# Side-chain swaps in a minibinder against ribose-5-phosphate isomerase

Target, ribose-5-phosphate isomerase from Bacteria candidate phyla: MKIYFASDHAGFALKCALMEHVRTRGYEVEDLGAYSLDPDDDYPDYMTPLARRVAAEPDSPYSAKATQGTRGIIVGGSGQGEAMCANRVKGVRAAVFYGPMRVTEALDIEGGRSEDGYDAIRLPRRHQDANVLALGARFVSGEEADEAVRIFLETPFSASTRHARRLAKF

Starting minibinder, 71 residues: SNDSGYEDEAYVAAVKIQARANLAYARRTTDVKKRRAEAAFAIEIVRAVLRPGDEELHYLLSELEEVGRRQ

The predicted pose of the binder on its target:
């Protein structure tokens, strides 16, 4: 699985730290910038090229294997503008994670909720085949971000007829 | 890394920034499991770029190991 990383100045430190952990897990990592801490940079300059690379390298929309395909990890201050920017590229499905959160109800027909607070990553992977994860350095700790990335890369798409039909309308 | 030295030093600077943030968080939290996990994350990234002449990396590693051992 090939993993693209991008950040602006606000996400630069967290991006670099996350790449170390992802490499040690045996993923193929490519850094699409920023390559230095430039407080005047603009996140679309990094997010759009990443989004285009992910869109140009599709796996099957219904891949049953979590370890196949191309994924993007984008890191900014909040993650919202970064995800909105990436989602303007056709074929990108970016999801935002704001940190561990309590689930108040069962998320789907497969079952319950987990106790770890990371179901907000599992759901967009399982149901939307999210291929980009957006993180905000202002909202997640280093360990929280690392756990989110691990779960994002390990969670397969639930290739049911229902989810596939909905994705075809994107 | 690459031959440009600048990107290598920027990468090390980024690790220092993140390790300082993790250390500050680990010092503030009262949750022992969270403190240990945050310290462990930062220890790994500091060790990945550790080099003999960089006193700050050695300081950060020592402080992270100490805070991660607290009961």
């Amino acid at each position: 699985m090939k993993i693209y990383f991008a950040s602006d100045h606000a996400g630069f430190a967290l991006k670099c730290a996350l790449m170390e952990h992802v490499r040690t897990r045996g993923y193929e990592v490519e850094d699409l910038g920023a390559y230095s801490l430039d407080p005047d940079d603009d996140y679309p300059d990094y997010m759009t090229p990443l989004a285009r690379r992910v869109a140009a390298e599709p796996d099957s929309p219904y891949s049953a294997k979590a370890t196949q395909g191309t994924r993007g990890i984008i890191v900014g201050g909040s993650g919202q503008g970064e995800a909105m920017c990436a989602n303007r590229v056709k074929g990108v499905r970016a999801a935002v994670f704001y940190g561990p959160m309590r689930v108040t109800e069962a998320l789907d027909i497969e079952g319950g909720r987990s106790e770890d607070g990371y179901d907000a990553i599992r759901l967009p992977r399982r149901h939307q085949d999210a291929n980009v994860l957006a993180l905000g350095a202002r909202f997640v700790s280093g360990e929280e971000a690392d756990e989110a990335v691990r779960i994002f890369l390990e969670t397969p798409f639930s290739a049911s007829t229902r989810h596939a039909r909905r994705l075809a309308k994107f | 890394s690459n031959d440009s030295g600048y990107e290598d030093e920027a990468y090390v600077a980024a690790v220092k920034i993140q390790a300082r943030a993790n250390l500050a968080y680990a010092r503030r939290t009262t949750d022992v499991k969270k403190r240990r996990a945050e310290a462990a994350f930062a220890i790994e990234i500091v060790r990945a770029v550790l080099r003999p002449g960089d006193e700050e990396l050695h300081y950060l590693l020592s402080e992270l190991e100490e805070v991660g051992r607290r009961q």

The site spans the target helix running through F12 to H21 and a neighbouring patch from S141 to D146. The binder's first helix meets it with Y11, A14, I17, Q18 and Y25, and its second with K34, A37, E38, F41, E44, I45 and A48. All structures and effects on binding here are computed, not measured. Each step is made on the baseline, the best design so far, and compared with it.

Step 1. F41R is predicted to bind more weakly. Binder F41, on the second helix, spans both parts of the site, lying against target A17, H21, G142, E143 and D146, with a backbone hydrogen bond to H21. With arginine, the binder cannot be placed reliably. A flexible, charged chain is probably a poor substitute for a flat nonpolar ring, even with acidic residues nearby.

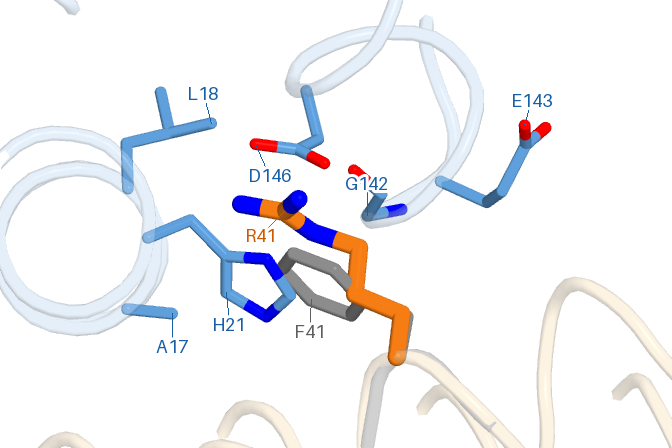
F41R overlaid on the earlier pose, with the old side chain gray, the new one orange, and target A17, L18, H21, G142, E143 and D146 blue. Here and below, any dashes link polar atoms that lie close in one sampled model; the text follows the consensus of the predictions, so the two can differ.

Step 2. Q18L ranks lower. Binder Q18, on the first helix, rests against target A13, L14 and A17 and hydrogen-bonds to the L14 backbone. Leucine is similar in size but cannot make that bond, which may be why no dependable complex emerges.

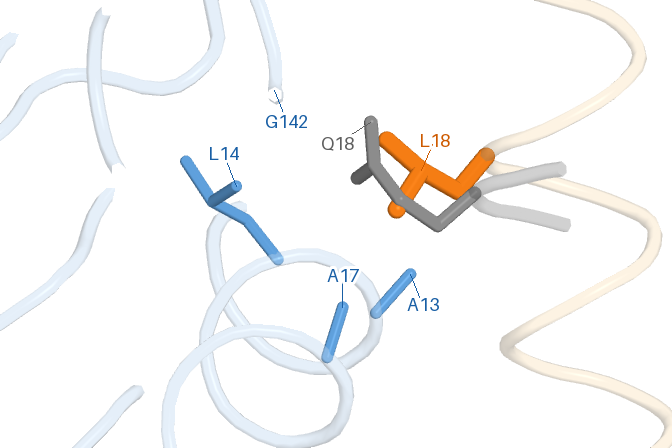
Q18L beside target A13, L14, A17 and G142.

Step 3. Computed binding goes down with Q18V. Valine is shorter than glutamine and also lacks the amide that reaches the backbone of target L14. The placement is again uncertain, suggesting that nonpolar contact alone is not enough here.

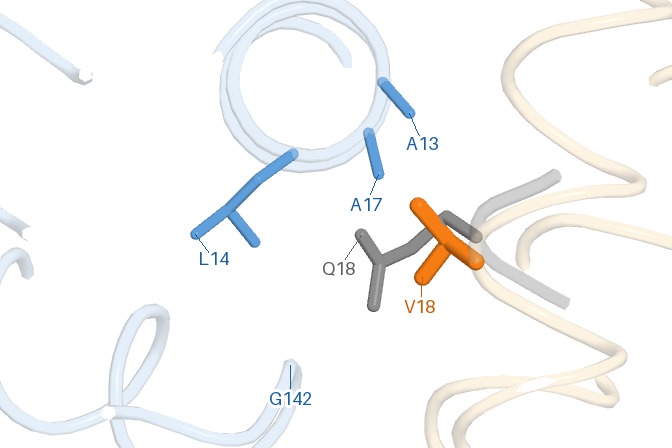
Q18V with target A13, L14, A17 and G142.

Step 4. A48H comes out behind in the prediction. The methyl group of binder A48, on the second helix, sits against target E20. The histidine variant has no well-defined binding mode; its ring may be too bulky for this close approach.

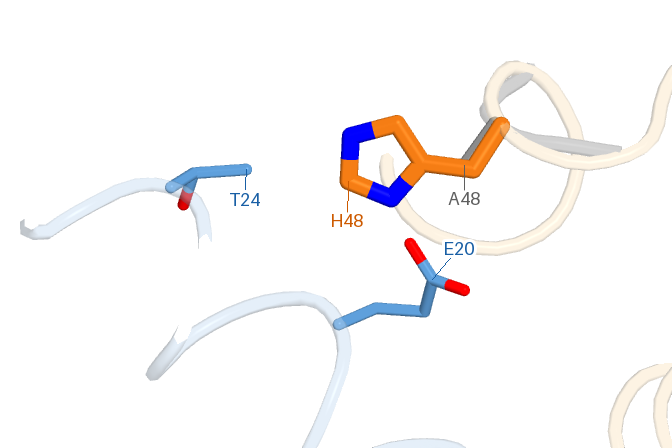
A48H overlaid on the earlier pose, near target E20 and T24.

Step 5. A14L + E38D + E44R ranks lower. In the baseline, binder A14 nestles against target F12 and C16, binder E38 hydrogen-bonds to target S141 and the E143 backbone, and binder E44 touches target H21. The swaps respectively add bulk, shorten a reach and reverse a charge. The resulting complex is uncertain, and no single swap can be blamed.

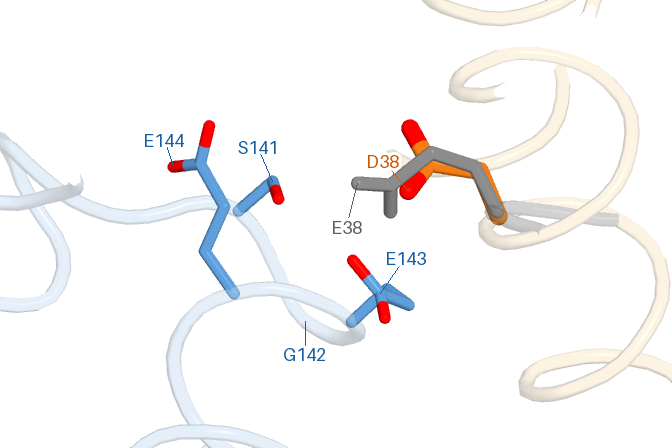
E38D overlaid on the earlier pose, beside target S141 to E144.

Step 6. Y11T is predicted to bind more weakly. Binder Y11, on the first helix, lies on target C16 and hydrogen-bonds to its backbone and to target E20. Threonine keeps a hydroxyl but probably cannot deliver it as far, and it lacks the ring's packing surface. No reliable arrangement is found.

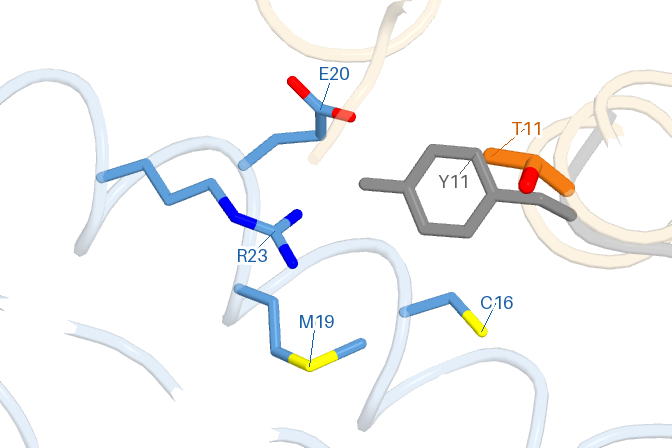
Y11T overlaid on the earlier pose, with target C16, M19, E20 and R23.

Step 7. With G5R, computed binding goes up sharply, and the variant becomes the baseline. Binder G5, in the N-terminal loop, has no persistent target contact. Arginine hydrogen-bonds to the backbone of target D31 and to target Y35, against which it also rests. Binder E7 gains a backbone-to-backbone hydrogen bond with target Y35 and contact with target S36. The long polar side chain appears to recruit the loop into the interface.

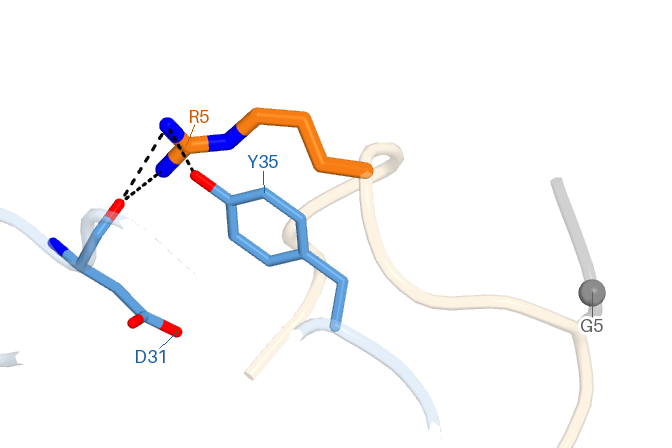
G5R near target D31 and Y35, with the old binder overlaid on the new pose.

Step 8. E38N ranks far lower. Binder E38, on the second helix, sits near the acidic target residues E143 and E144, so a neutral side chain could ease repulsion. But it also hydrogen-bonds to target S141 and the E143 backbone, and the asparagine variant cannot be positioned with confidence. Glutamate's reach and charge probably suit this spot, where the start of a target helix exposes backbone NH groups.

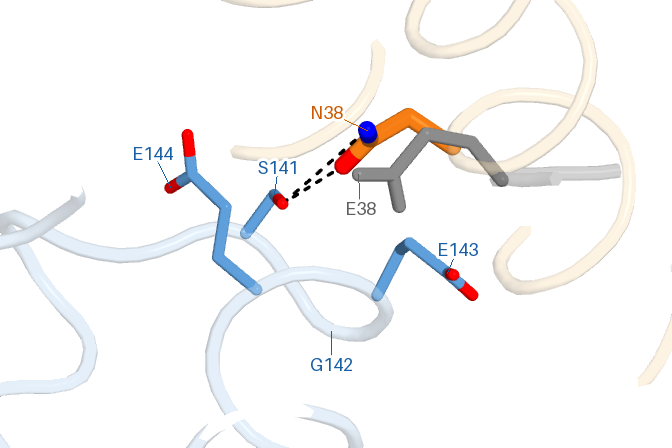
E38N beside target S141, G142, E143 and E144.

Step 9. Q18V + F41H + A48R comes out far behind in the prediction. The swaps remove the amide bonded to target L14, put a smaller, polar ring by target A17 and H21, and lengthen the side chain facing target E20. No trustworthy complex results. Q18V was unfavorable alone on the earlier baseline, but the contributions here cannot be separated.

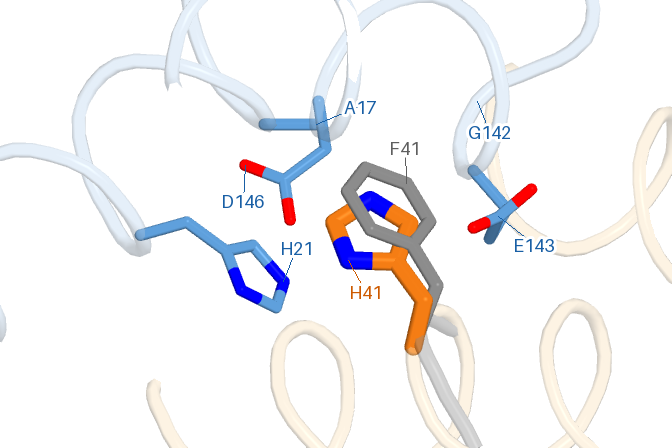
F41H overlaid on the earlier pose, among target A17, H21, G142, E143 and D146.

Step 10. T30S + R36Q + I45A is predicted to bind more tightly, and all three swaps join G5R in the baseline. Binder positions 30, in a loop, and 36, on the second helix, have no lasting target contact before or after. Binder I45 touches target A17 and E20, whereas alanine keeps only A17. Elsewhere, binder Y6 gains a hydrogen bond to target K15 and contact with target D31, and binder E38 settles against target S141, away from the charge of target E143. Binder E7 loses its backbone bond to target Y35, and binder A14 its contact with target A13. A smaller residue at 45 may let the binder seat better, but no swap is tested alone.

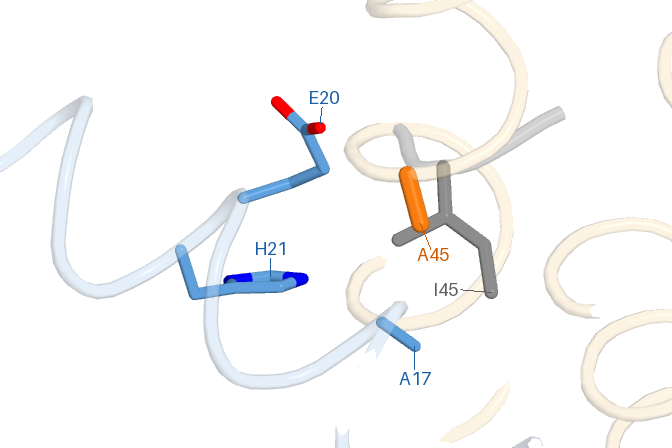
I45A facing target A17, E20 and H21.

Step 11. Computed binding drops steeply with E7M + A14F + A48N. Binder E7 only grazes target Y35 in the baseline, while binder A14 fits against target F12 and C16, and binder A48 against target E20. The variant finds no settled position. Crowding at either alanine site is plausible, though the effect belongs to the set as a whole.

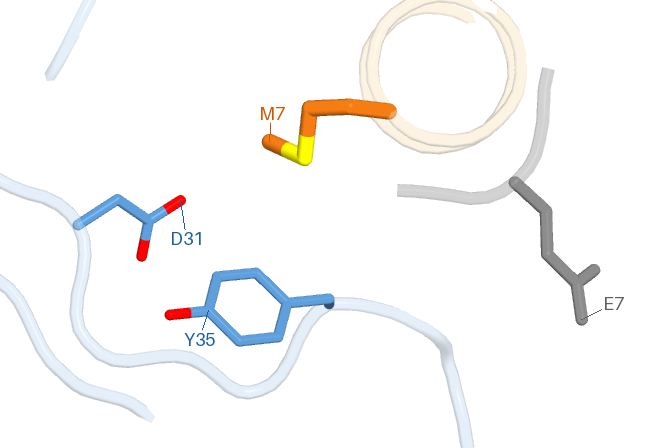
E7M overlaid on the earlier pose, near target D31 and Y35.

Step 12. D3S ranks lower. Binder D3, in the N-terminal loop, lies near the like charge of target D31; serine removes that pairing and makes no stable contact. Binder Y6 also loses its hydrogen bond to target K15, and binder F41 its contact with target L14. These indirect losses may outweigh any relief from repulsion.

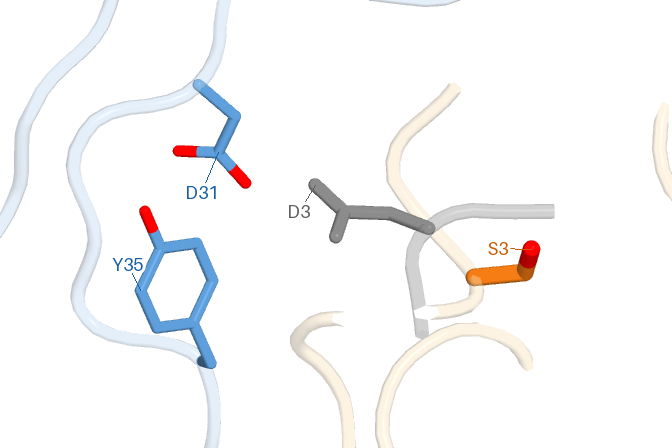
D3S with target D31 and Y35.

Step 13. A21K leaves computed binding about the same and is not kept. Neither side chain at this first-helix position engages the target consistently. Binder R5 meanwhile trades its hydrogen bonds to target D31 and Y35 for a salt bridge with target E20 and contact with the like-charged target R23. The loop seems to have alternative positions of similar value.

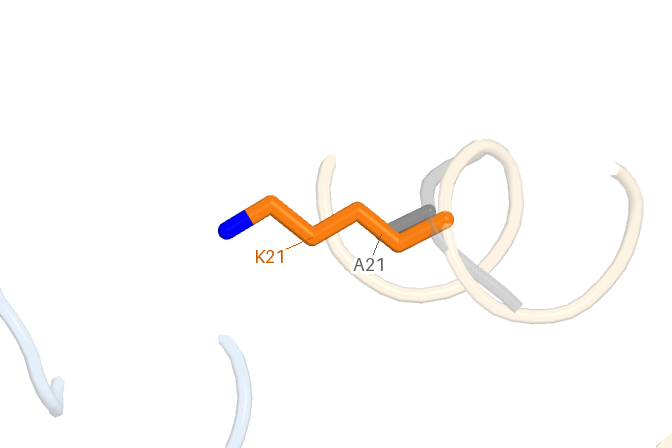
A21K, with no target residue close enough to be drawn.

Step 14. A14I is predicted to bind far more weakly. Binder A14 brings the first helix close to target F12 and C16, and with isoleucine the complex is no longer well defined. There is probably little room beyond a methyl group, a reading consistent with the combinations containing A14L and A14F.

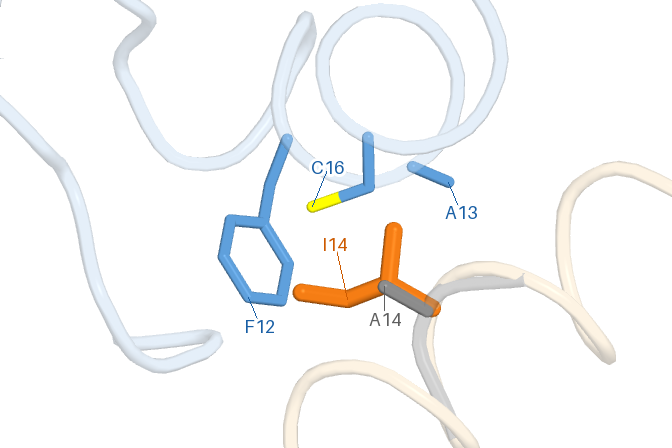
A14I overlaid on the earlier pose, against target F12, A13 and C16.

Step 15. V15I comes out ahead in the prediction and enters the baseline. Binder V15, on the first helix, makes no sustained target contact, whereas isoleucine reaches target C16 and A17. The added carbon apparently fills a nonpolar gap while preserving the branched shape. The same side chain that is disfavored at position 14 thus helps one residue along.

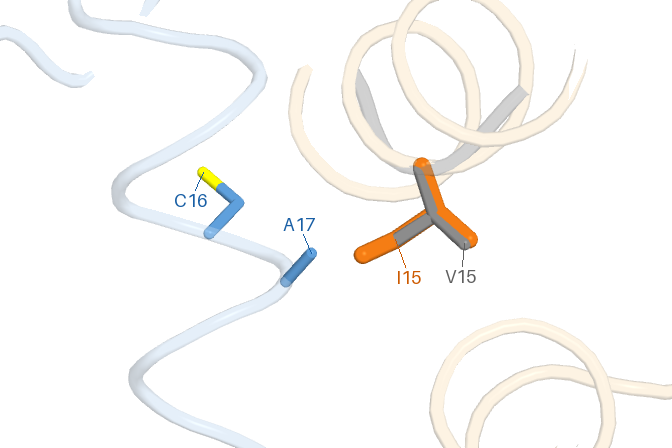
V15I beside target C16 and A17.

Step 16. Computed binding goes down with A48R. Arginine keeps alanine's contact with target E20 and adds a salt bridge to it, so the contacts do not explain the loss. The cost of ordering and partly desolvating a long charged chain is one possibility.

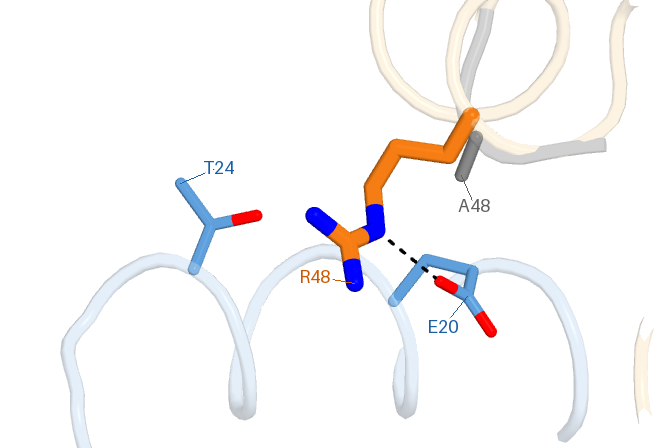
A48R with target E20 and T24.

Step 17. F41Q ranks far lower. In this baseline, binder F41 is surrounded by target L14, A17, L18, H21, G142 and D146. Glutamine yields no convincing placement, presumably because a polar amide cannot replace the ring against the leucines and alanine.

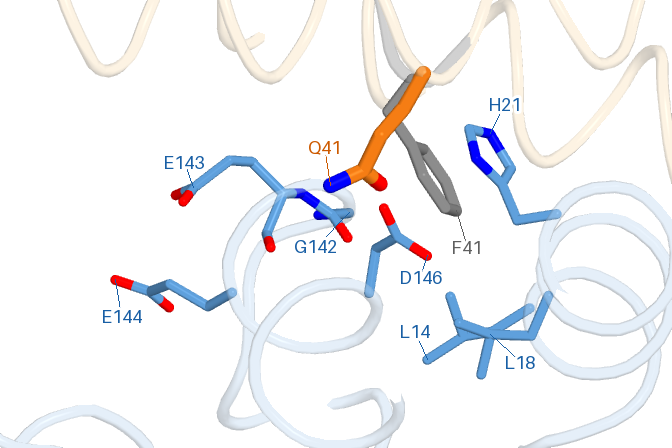
F41Q overlaid on the earlier pose, among target residues including L14, L18, H21, G142 and D146.

Step 18. F41W is predicted to bind much more weakly. Tryptophan holds none of phenylalanine's contacts, and the binder shifts on the target. Binder Y11 loses contact with target M19, while binder E38 loses its packing against target S141 and its hydrogen bond to the G142 backbone. The pocket appears too small for the larger ring system, so aromatic character alone is insufficient.

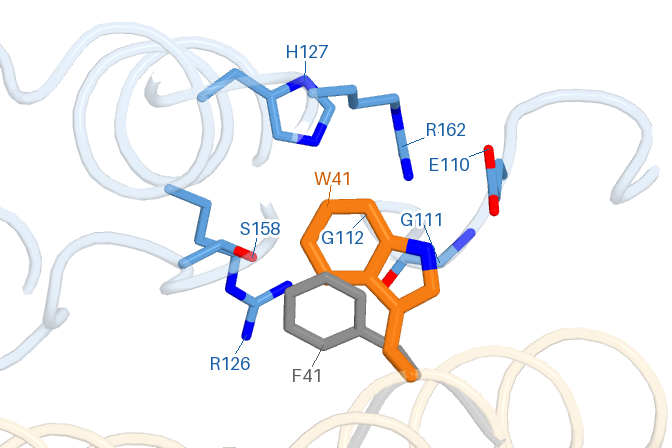
F41W with target E110, G111, G112, R126, H127, S158 and R162, the old binder overlaid on the new pose.

The best design overall carries G5R + V15I + T30S + R36Q + I45A. It ranks far higher than the start, and its interface is predicted with confidence.

Final sequence: SNDSRYEDEAYVAAIKIQARANLAYARRTSDVKKRQAEAAFAIEAVRAVLRPGDEELHYLLSELEEVGRRQ

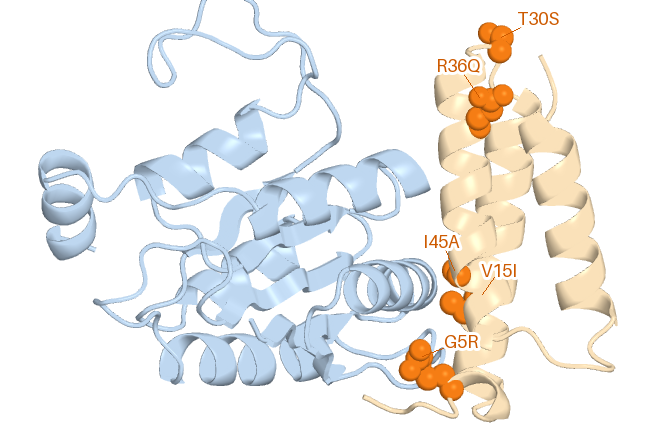
The whole final complex, with the target pale blue, the binder pale orange and side chains that differ from the start as orange spheres.

The predictions favor a binder that joins both parts of the site through closely fitted side chains. Binder position 41 calls for phenylalanine, lodged among target L14, A17, L18, H21, G142 and D146; the charged, polar and larger replacements all rank lower. Around it, the favored polar residues are long enough to reach the target backbone: binder Y11 to target C16, binder Q18 to target L14, and binder E38 to target G142 and E143, with a further hydrogen bond to S141.

Along the target helix, the predictions favor alanine at binder positions 14 and 48 and isoleucine at 15. Alanine at 45 is supported only together with T30S + R36Q. Arginine at binder position 5 extends the interface, although its partners vary: it first meets target D31 and Y35, but in the final model it forms a salt bridge with target E20 and lies against target R23.

The swaps to avoid, by the same predictions, are those that enlarge binder A14 or A48, or shorten or remove the hydrogen-bonding groups at 11, 18 and 38. Charge alone is a poor guide on this surface, since removing a like-charge pairing at binder position 3 or 38 and adding a salt bridge at 48 each lower computed binding.